User: The target is a lipoyl-binding domain-containing protein from Pseudoalteromonas, possibly just one domain of it, and the binder is a 65-residue minibinder.

Target: MKFKLLSIGVFALLPTSALPQSLAGKLMISTPGQQYHFATSSGKALRHLVKQGELVLKGEPVISYQDSTHNHTKQVVADSEGIVTELTRGPLVSKGDLLAKLLSPTLLGTFEPANAINNTPNVLWLCDAGQAFKVKVSYESKSMLFITLQLNEYVTKVSDTFKGAKSTTLFTDKEQCVDLLTKNEVLKKLP

Starting binder: SKLPEWLLEKASKNGVEIAEDLEKAVEKVEGGDEEEILKAMEKVFEKYGFDKVEAAYMASALLKA

Structure prediction before any mutation:
Amino acid sequence: MKFKLLSIGVFALLPTSALPQSLAGKLMISTPGQQYHFATSSGKALRHLVKQGELVLKGEPVISYQDSTHNHTKQVVADSEGIVTELTRGPLVSKGDLLAKLLSPTLLGTFEPANAINNTPNVLWLCDAGQAFKVKVSYESKSMLFITLQLNEYVTKVSDTFKGAKSTTLFTDKEQCVDLLTKNEVLKKLP
Amino acid sequence: SKLPEWLLEKASKNGVEIAEDLEKAVEKVEGGDEEEILKAMEKVFEKYGFDKVEAAYMASALLKA
Repeated sequence: MKFKLLSIGVFALLPTSALPQSLAGKLMISTPGQQYHFATSSGKALRHLVKQGELVLKGEPVISYQDSTHNHTKQVVADSEGIVTELTRGPLVSKGDLLAKLLSPTLLGTFEPANAINNTPNVLWLCDAGQAFKVKVSYESKSMLFITLQLNEYVTKVSDTFKGAKSTTLFTDKEQCVDLLTKNEVLKKLP
Repeated sequence: SKLPEWLLEKASKNGVEIAEDLEKAVEKVEGGDEEEILKAMEKVFEKYGFDKVEAAYMASALLKA
């Protein structure tokens, strides 16, 4: 019978729980960066070169049309990386028309830790709205962390929640964040 | 660069006006500490439609350069 060896193994495999490395502080998240393309001239025969919802890179053409003023094909190109959220229907173009709207795939934020930190991880985790969001630390200046999140996973509500500076905790381990979300779901179900 | 390209593009749309306003704002706080200078720069960016986060990004990056 494997009595003491199993018990000792279990005891030795229960290390002292390290305190979760988490950072309390104030988080503020910007609205998603927007890129607008307005017609600089009238035209016709507008064509979409990309689809709504598509991620485009800097310099990628998104719309073409026949410029009536200069009688040649004009292309509208992305000024920076963006997700296409709006494309004008066409085929006619009036000067000043909104032709395309793009949304930055990267959401910006600032995090002001409540306490001084010596070794900030490159990645942290935000638990909000039933989700764990990966937070990348871009750089640090004057005890402020400049952070980013990717928009590809239900992130728009996060920007609304943190439009103004709000006290929160960022976690160094995704599992701590997931464990917290799981506990909150169980507690909500209890009468 | 530590700044996203779209943020740099946003700044470039009013680049001359922003640069002129920054020069004036920094001059008004000449002799101020770094925090006073940063706050003055942030107010300029907010005037041109940068939110508080974006303005902090721009001001911090410019002061470190």

What does the site look like?

Model: The target's strands present a largely hydrophobic surface, including M28, I29, L108, Y139 and F146. Around it lie loops with polar residues such as S30, K58, D79, S104, S141 and K142. The binder lays its helix 3 against the strands, while helices 1 and 2 reach the loops. All structures and binding changes here are computed by a model, not measured in the lab.

User: Each variant is compared with the parent, meaning the best design so far. What does E54L do in the binder's helix 3?

Model: Predicted affinity is essentially unchanged, so the parent stays. Glutamate only grazes the target's S30, whereas leucine packs against it, and the binder's E9 moves away from the target's D79. A small polar serine probably offers leucine little hydrophobic surface to bury.

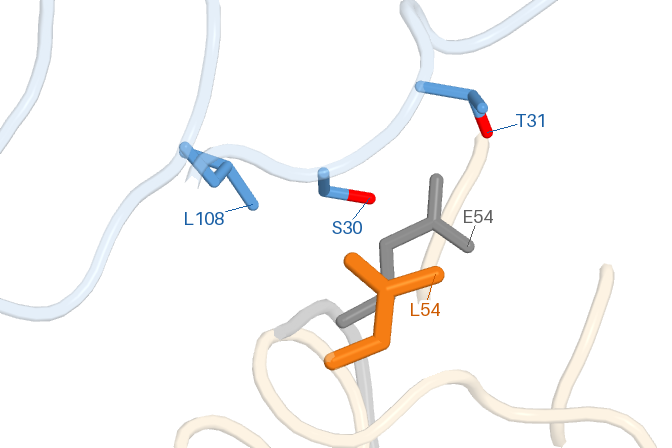
E54L near target S30, T31 and L108, with the old side chain gray, the new one orange and target residues blue. Each close-up shows one of several predicted models, with close polar atoms joined by dashes; some don't hold up in repeat predictions, and the text doesn't count them.

User: What about Y57I, in the same helix?

Model: It is expected to reduce affinity sharply, and is dropped. Tyrosine lies against the target's L108, Y139 and F146, with hydrogen bonds to Y139 and the backbone of I147. With isoleucine, the model cannot place the binder reliably. A short, branched hydrocarbon probably cannot supply what this spot seems to suit: a flat ring carrying a polar group.

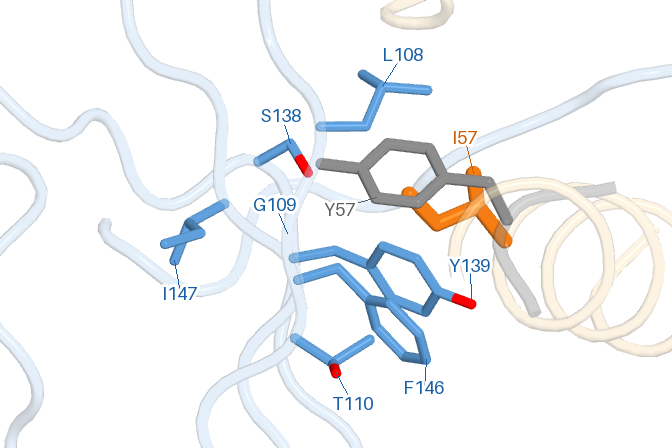
Y57I with target L108, Y139, F146 and I147.

User: And E34N in helix 2, together with A61L in helix 3?

Model: Computed binding goes down, and neither is kept. In the parent, E34 rests against the target's K142 and A61 just brushes its Y139. The variant has no dependable binding arrangement. Losing a negative charge beside lysine could matter, as could crowding from leucine, but the pair cannot be separated.

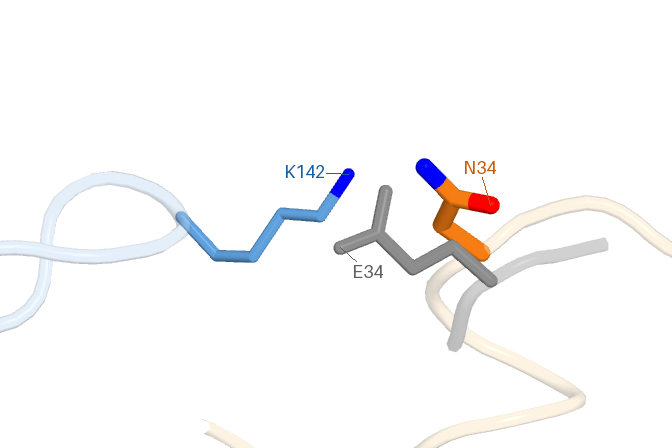
E34N beside target K142.

User: How does E9S fare in helix 1?

Model: It is computed to be about neutral, so the parent stands. E9 sits against the target's D79, placing like charges together, while serine hardly reaches it. Removing repulsion sounds useful, but this one may be weak, perhaps because water screens it.

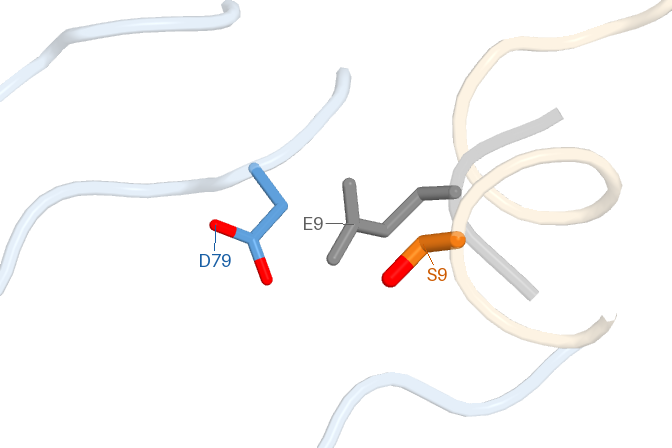
E9S beside target D79.

User: What happens with W6T in helix 1 and V53L in helix 3?

Model: Predicted affinity decreases steeply, and both are discarded. W6 covers the target's G33, S104 and L108 and hydrogen-bonds to S104. V53 nestles among the target's M28, I29, S30, L108 and G109. The variant's placement is too uncertain to read new contacts. Threonine may leave a gap and leucine may overfill a snug space; either could be responsible.

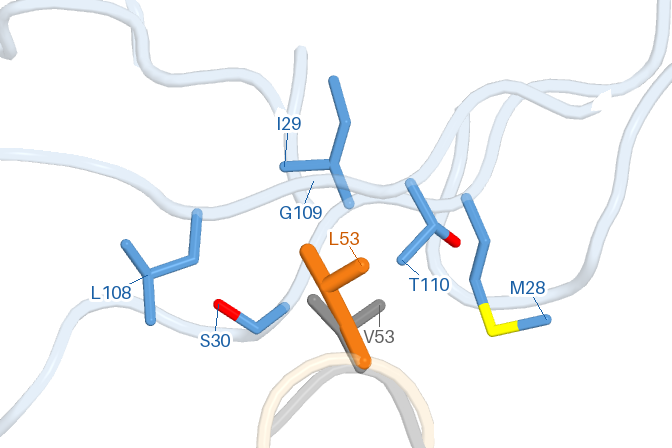
V53L with target M28, I29, S30, L108 and G109, the variant laid onto the parent's pose.

User: What does S60V do in helix 3?

Model: Computed binding goes up substantially, and this variant becomes the parent. Serine hydrogen-bonds to the target's S141 and touches F146. Valine gives up that bond but packs against both Y139 and F146. A compact nonpolar group between aromatic rings seems worth more than a hydrogen bond that water could also provide. As the only replacement, it earns the credit.

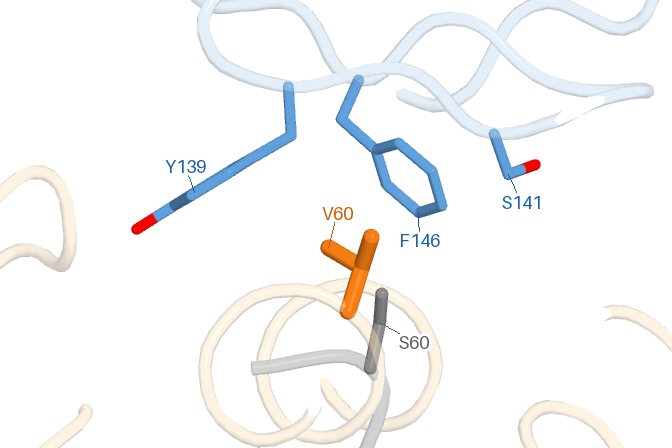
S60V with target Y139, S141 and F146.

User: How about V60F there, with L38K in helix 2?

Model: The pair is computed to be unfavorable, so V60 and L38 remain. Phenylalanine keeps the target's Y139 and F146 as neighbors and also reaches S141. Position 38 trades a faint touch on the target's S141 for one on F146. These contacts do not explain the loss. The ring may be too bulky, or lysine may disturb the binder's own packing.

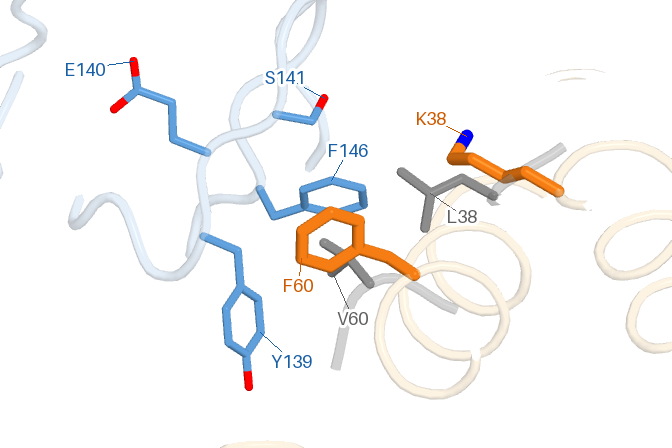
V60F and L38K with target Y139, S141 and F146.

User: What about E9N with Y57H?

Model: Together they are expected to enhance affinity, and both pass into the new parent. Position 9 has no consistent target contact before or after. Histidine retains tyrosine's packing on the target's L108, F146 and I147 and its bond to the I147 backbone. It leaves Y139 and swaps a bond to the F146 backbone for one to the G109 backbone.

Elsewhere, the binder's E34 now packs against and hydrogen-bonds to the target's Y139, and its P4 gains the target's T106. The smaller ring, with its polar nitrogens, may fit these backbone groups better. That makes Y57H the likelier contributor, though it is not isolated.

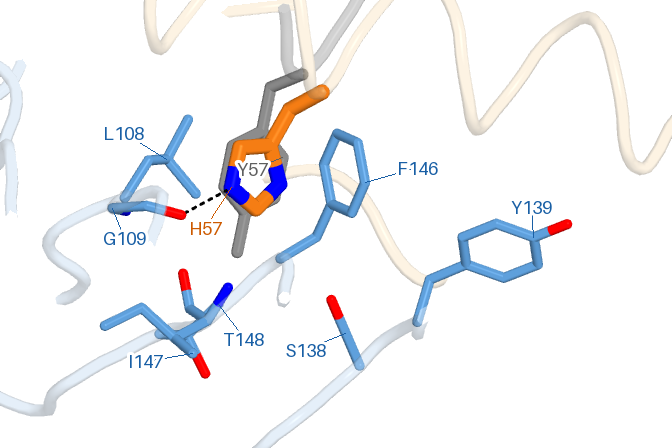
Y57H with target L108, G109, Y139, F146 and I147.

User: And W6Y with E35D in helix 2?

Model: Predicted affinity increases, making this the parent. Tyrosine still packs on the target's G33 and S104 but lacks tryptophan's hydrogen bond to S104. Aspartate keeps glutamate's bonds to the target's S141 and S143, while losing the packing on K142 and the bonds to the K142 and S143 backbone.

The gains appear along helix 1. The binder's L7 meets the target's L108, and its E5 and N9 bond to the backbone of the target's E81 and D79, respectively, although E5 loses its salt bridge to the target's K58. The helix may settle better with a smaller aromatic residue, but neither replacement can be credited alone.

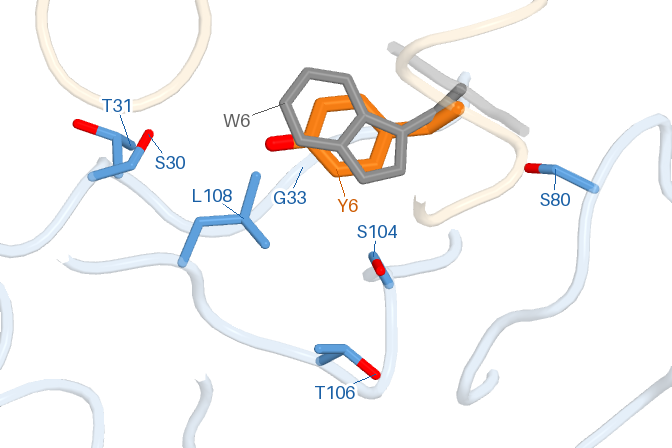
W6Y with target G33, S104 and L108.

User: What do E5L in helix 1 and D35S do?

Model: Computed binding goes down, leaving the parent in place. Leucine still lies against the target's K58 and S80, but cannot make glutamate's hydrogen bond to the E81 backbone. Serine at 35 loses the bonds to the target's S141 and S143. The binder's D51 also loses its bond to the target's S30, and K52 its packing on the target's M28. Both replacements remove a carboxylate from a polar loop, which plausibly accounts for the decline.

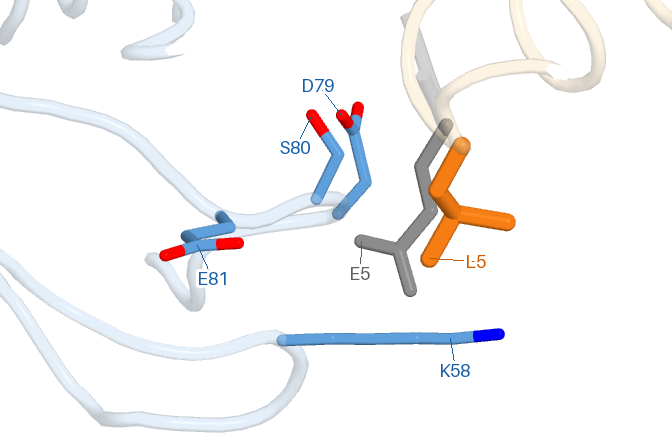
E5L with target K58, S80 and E81.

User: How do K52Y and E54W fare in helix 3?

Model: They are computed to be strongly unfavorable and are not kept. Tyrosine retains lysine's contact with the target's M28 and adds T110. Tryptophan packs on the target's G33, where glutamate only skims S30 and L108. However, the binder's P4 comes off the target's T106 and L108, and its E5 loses the bond to the target's E81. The added bulk may gain local contacts at the cost of displacing the start of helix 1.

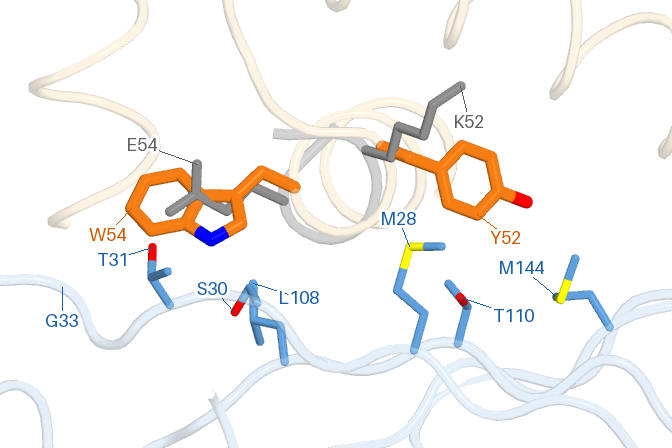
E54W and K52Y with target M28, S30, G33, L108 and T110.

User: What about P4Y, in the loop before helix 1, with D35E?

Model: Predicted affinity decreases greatly, so the parent is retained. Proline packs on the target's T106 and L108, but tyrosine finds no lasting contact. The binder's L3 takes over that surface, while its E5 loses the target's K58, S80 and E81. Glutamate at 35 keeps the bonds to the target's S141 and S143 and regains K142. Since earlier parents carry E35, suspicion falls on losing proline, whose rigid ring may position helix 1.

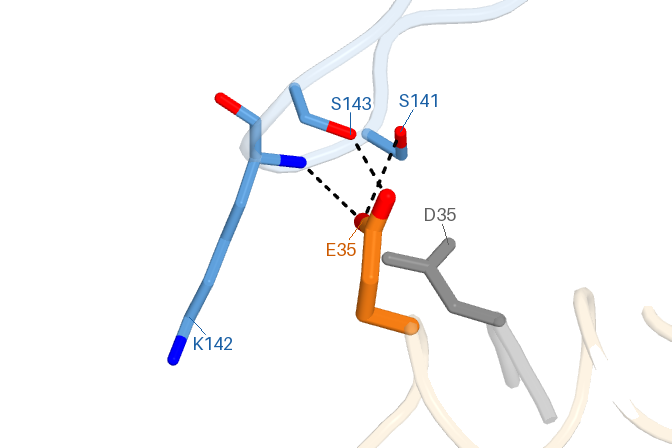
D35E with target S141, K142 and S143.

User: And P4E with H57E?

Model: This pair is expected to reduce affinity severely, and is set aside. In the parent, P4 and H57 both pack on the target's L108, and H57 bonds to the target's backbone at G109 and I147. The variant yields no trustworthy complex. Both replacements put charge against a nonpolar surface, and glutamate normally cannot donate hydrogen bonds as histidine can. Either could be costly.

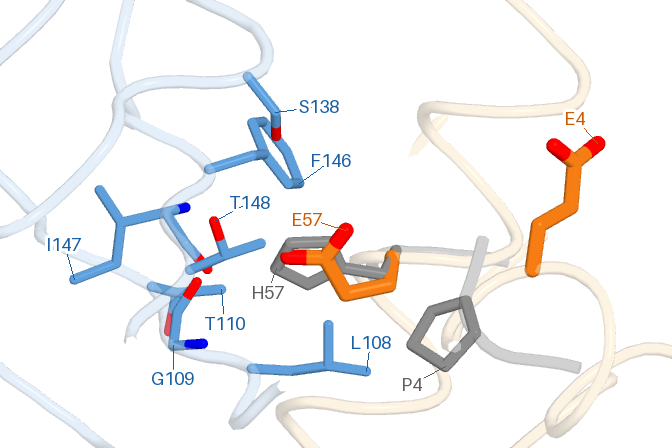
H57E and P4E with target L108, G109, F146 and I147, the variant laid onto the parent's pose.

User: What happens with D35K and V53W?

Model: Computed binding goes down a long way, and neither is carried forward. Lysine loses aspartate's bonds to the target's S141 and S143 and only grazes K142, a like charge. Tryptophan touches the same target residues as valine: M28, I29, S30, L108 and G109. Meanwhile, the binder's E34 leaves the target's Y139 and its E5 leaves the target's K58. The large ring may wedge the binder out of position, though the charge reversal could also explain the loss.

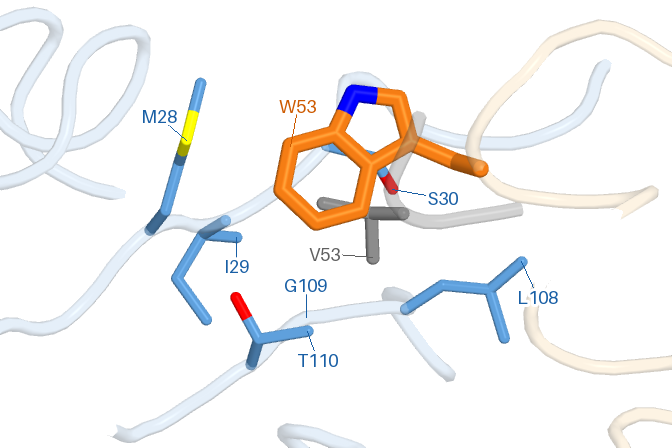
V53W with target M28, I29, S30, L108 and G109.

User: How about the binder's V29L, in helix 1, with H57E?

Model: Predicted affinity decreases markedly, and the parent is unchanged. Neither valine nor leucine at 29 holds any contact with the target. Glutamate at 57 loses all of histidine's packing and hydrogen bonds, and the binder adopts a different pose. Both variants containing H57E fare poorly, which points to that replacement, although an effect of V29L on the fold is not excluded.

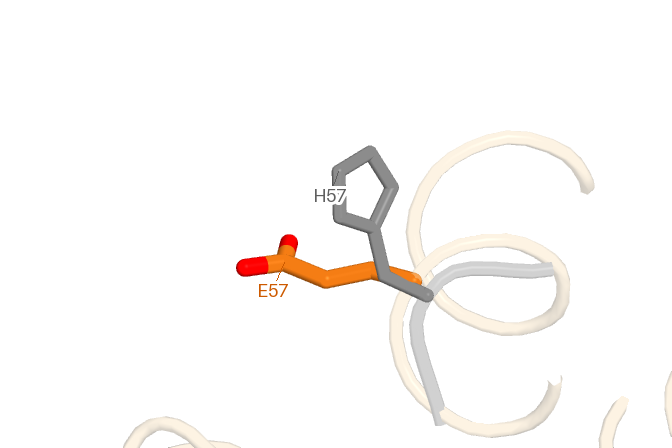
H57E with the parent laid onto the variant's pose, and no target residue near enough to draw.

User: Which design is best overall?

Model: It is the one carrying W6Y, E9N, E35D, Y57H and S60V. Its predicted affinity is far higher than the starting binder's, and its interface is modelled with confidence.

Final binder: SKLPEYLLNKASKNGVEIAEDLEKAVEKVEGGDEDEILKAMEKVFEKYGFDKVEAAHMAVALLKA

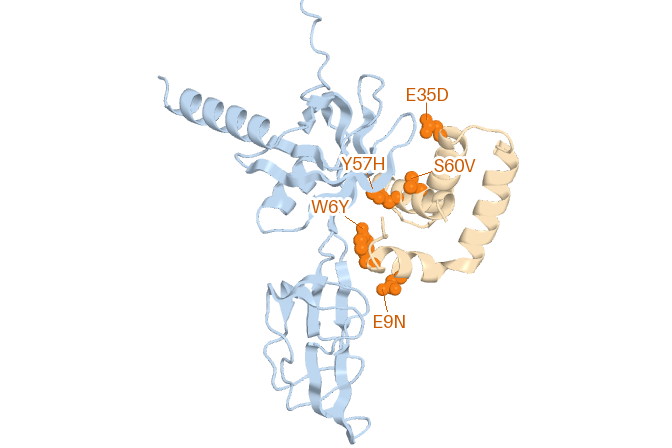
The final complex, with the target pale blue, the binder pale orange and side chains that differ from the start as orange spheres.

User: So what does this target want from a binder?

Model: The predictions favor a close-fitting helix 3 on the target's strands. The clearest lessons are a compact hydrophobic residue at binder position 60, against the target's Y139 and F146, and a polar ring such as histidine at 57, packing on the target's L108 and F146 while bonding to its backbone. Valine at 53 appears to suit the space by the target's M28 and G109.

Around that core, the evidence comes from paired replacements and is less certain. It favors proline at binder position 4, an aromatic residue at 6, and carboxylates at 5, 34 and 35 that can hydrogen-bond to the target's E81 backbone, Y139, and S141 and S143, respectively. Position 9 seems tolerant, and leucine at 54 adds nothing.

The predictions argue against isoleucine or glutamate at 57, removing the acidic groups at the rim, and adding large aromatic residues at 52 to 54 or 60. Extra contacts seem to help only when the rest of the binder stays seated.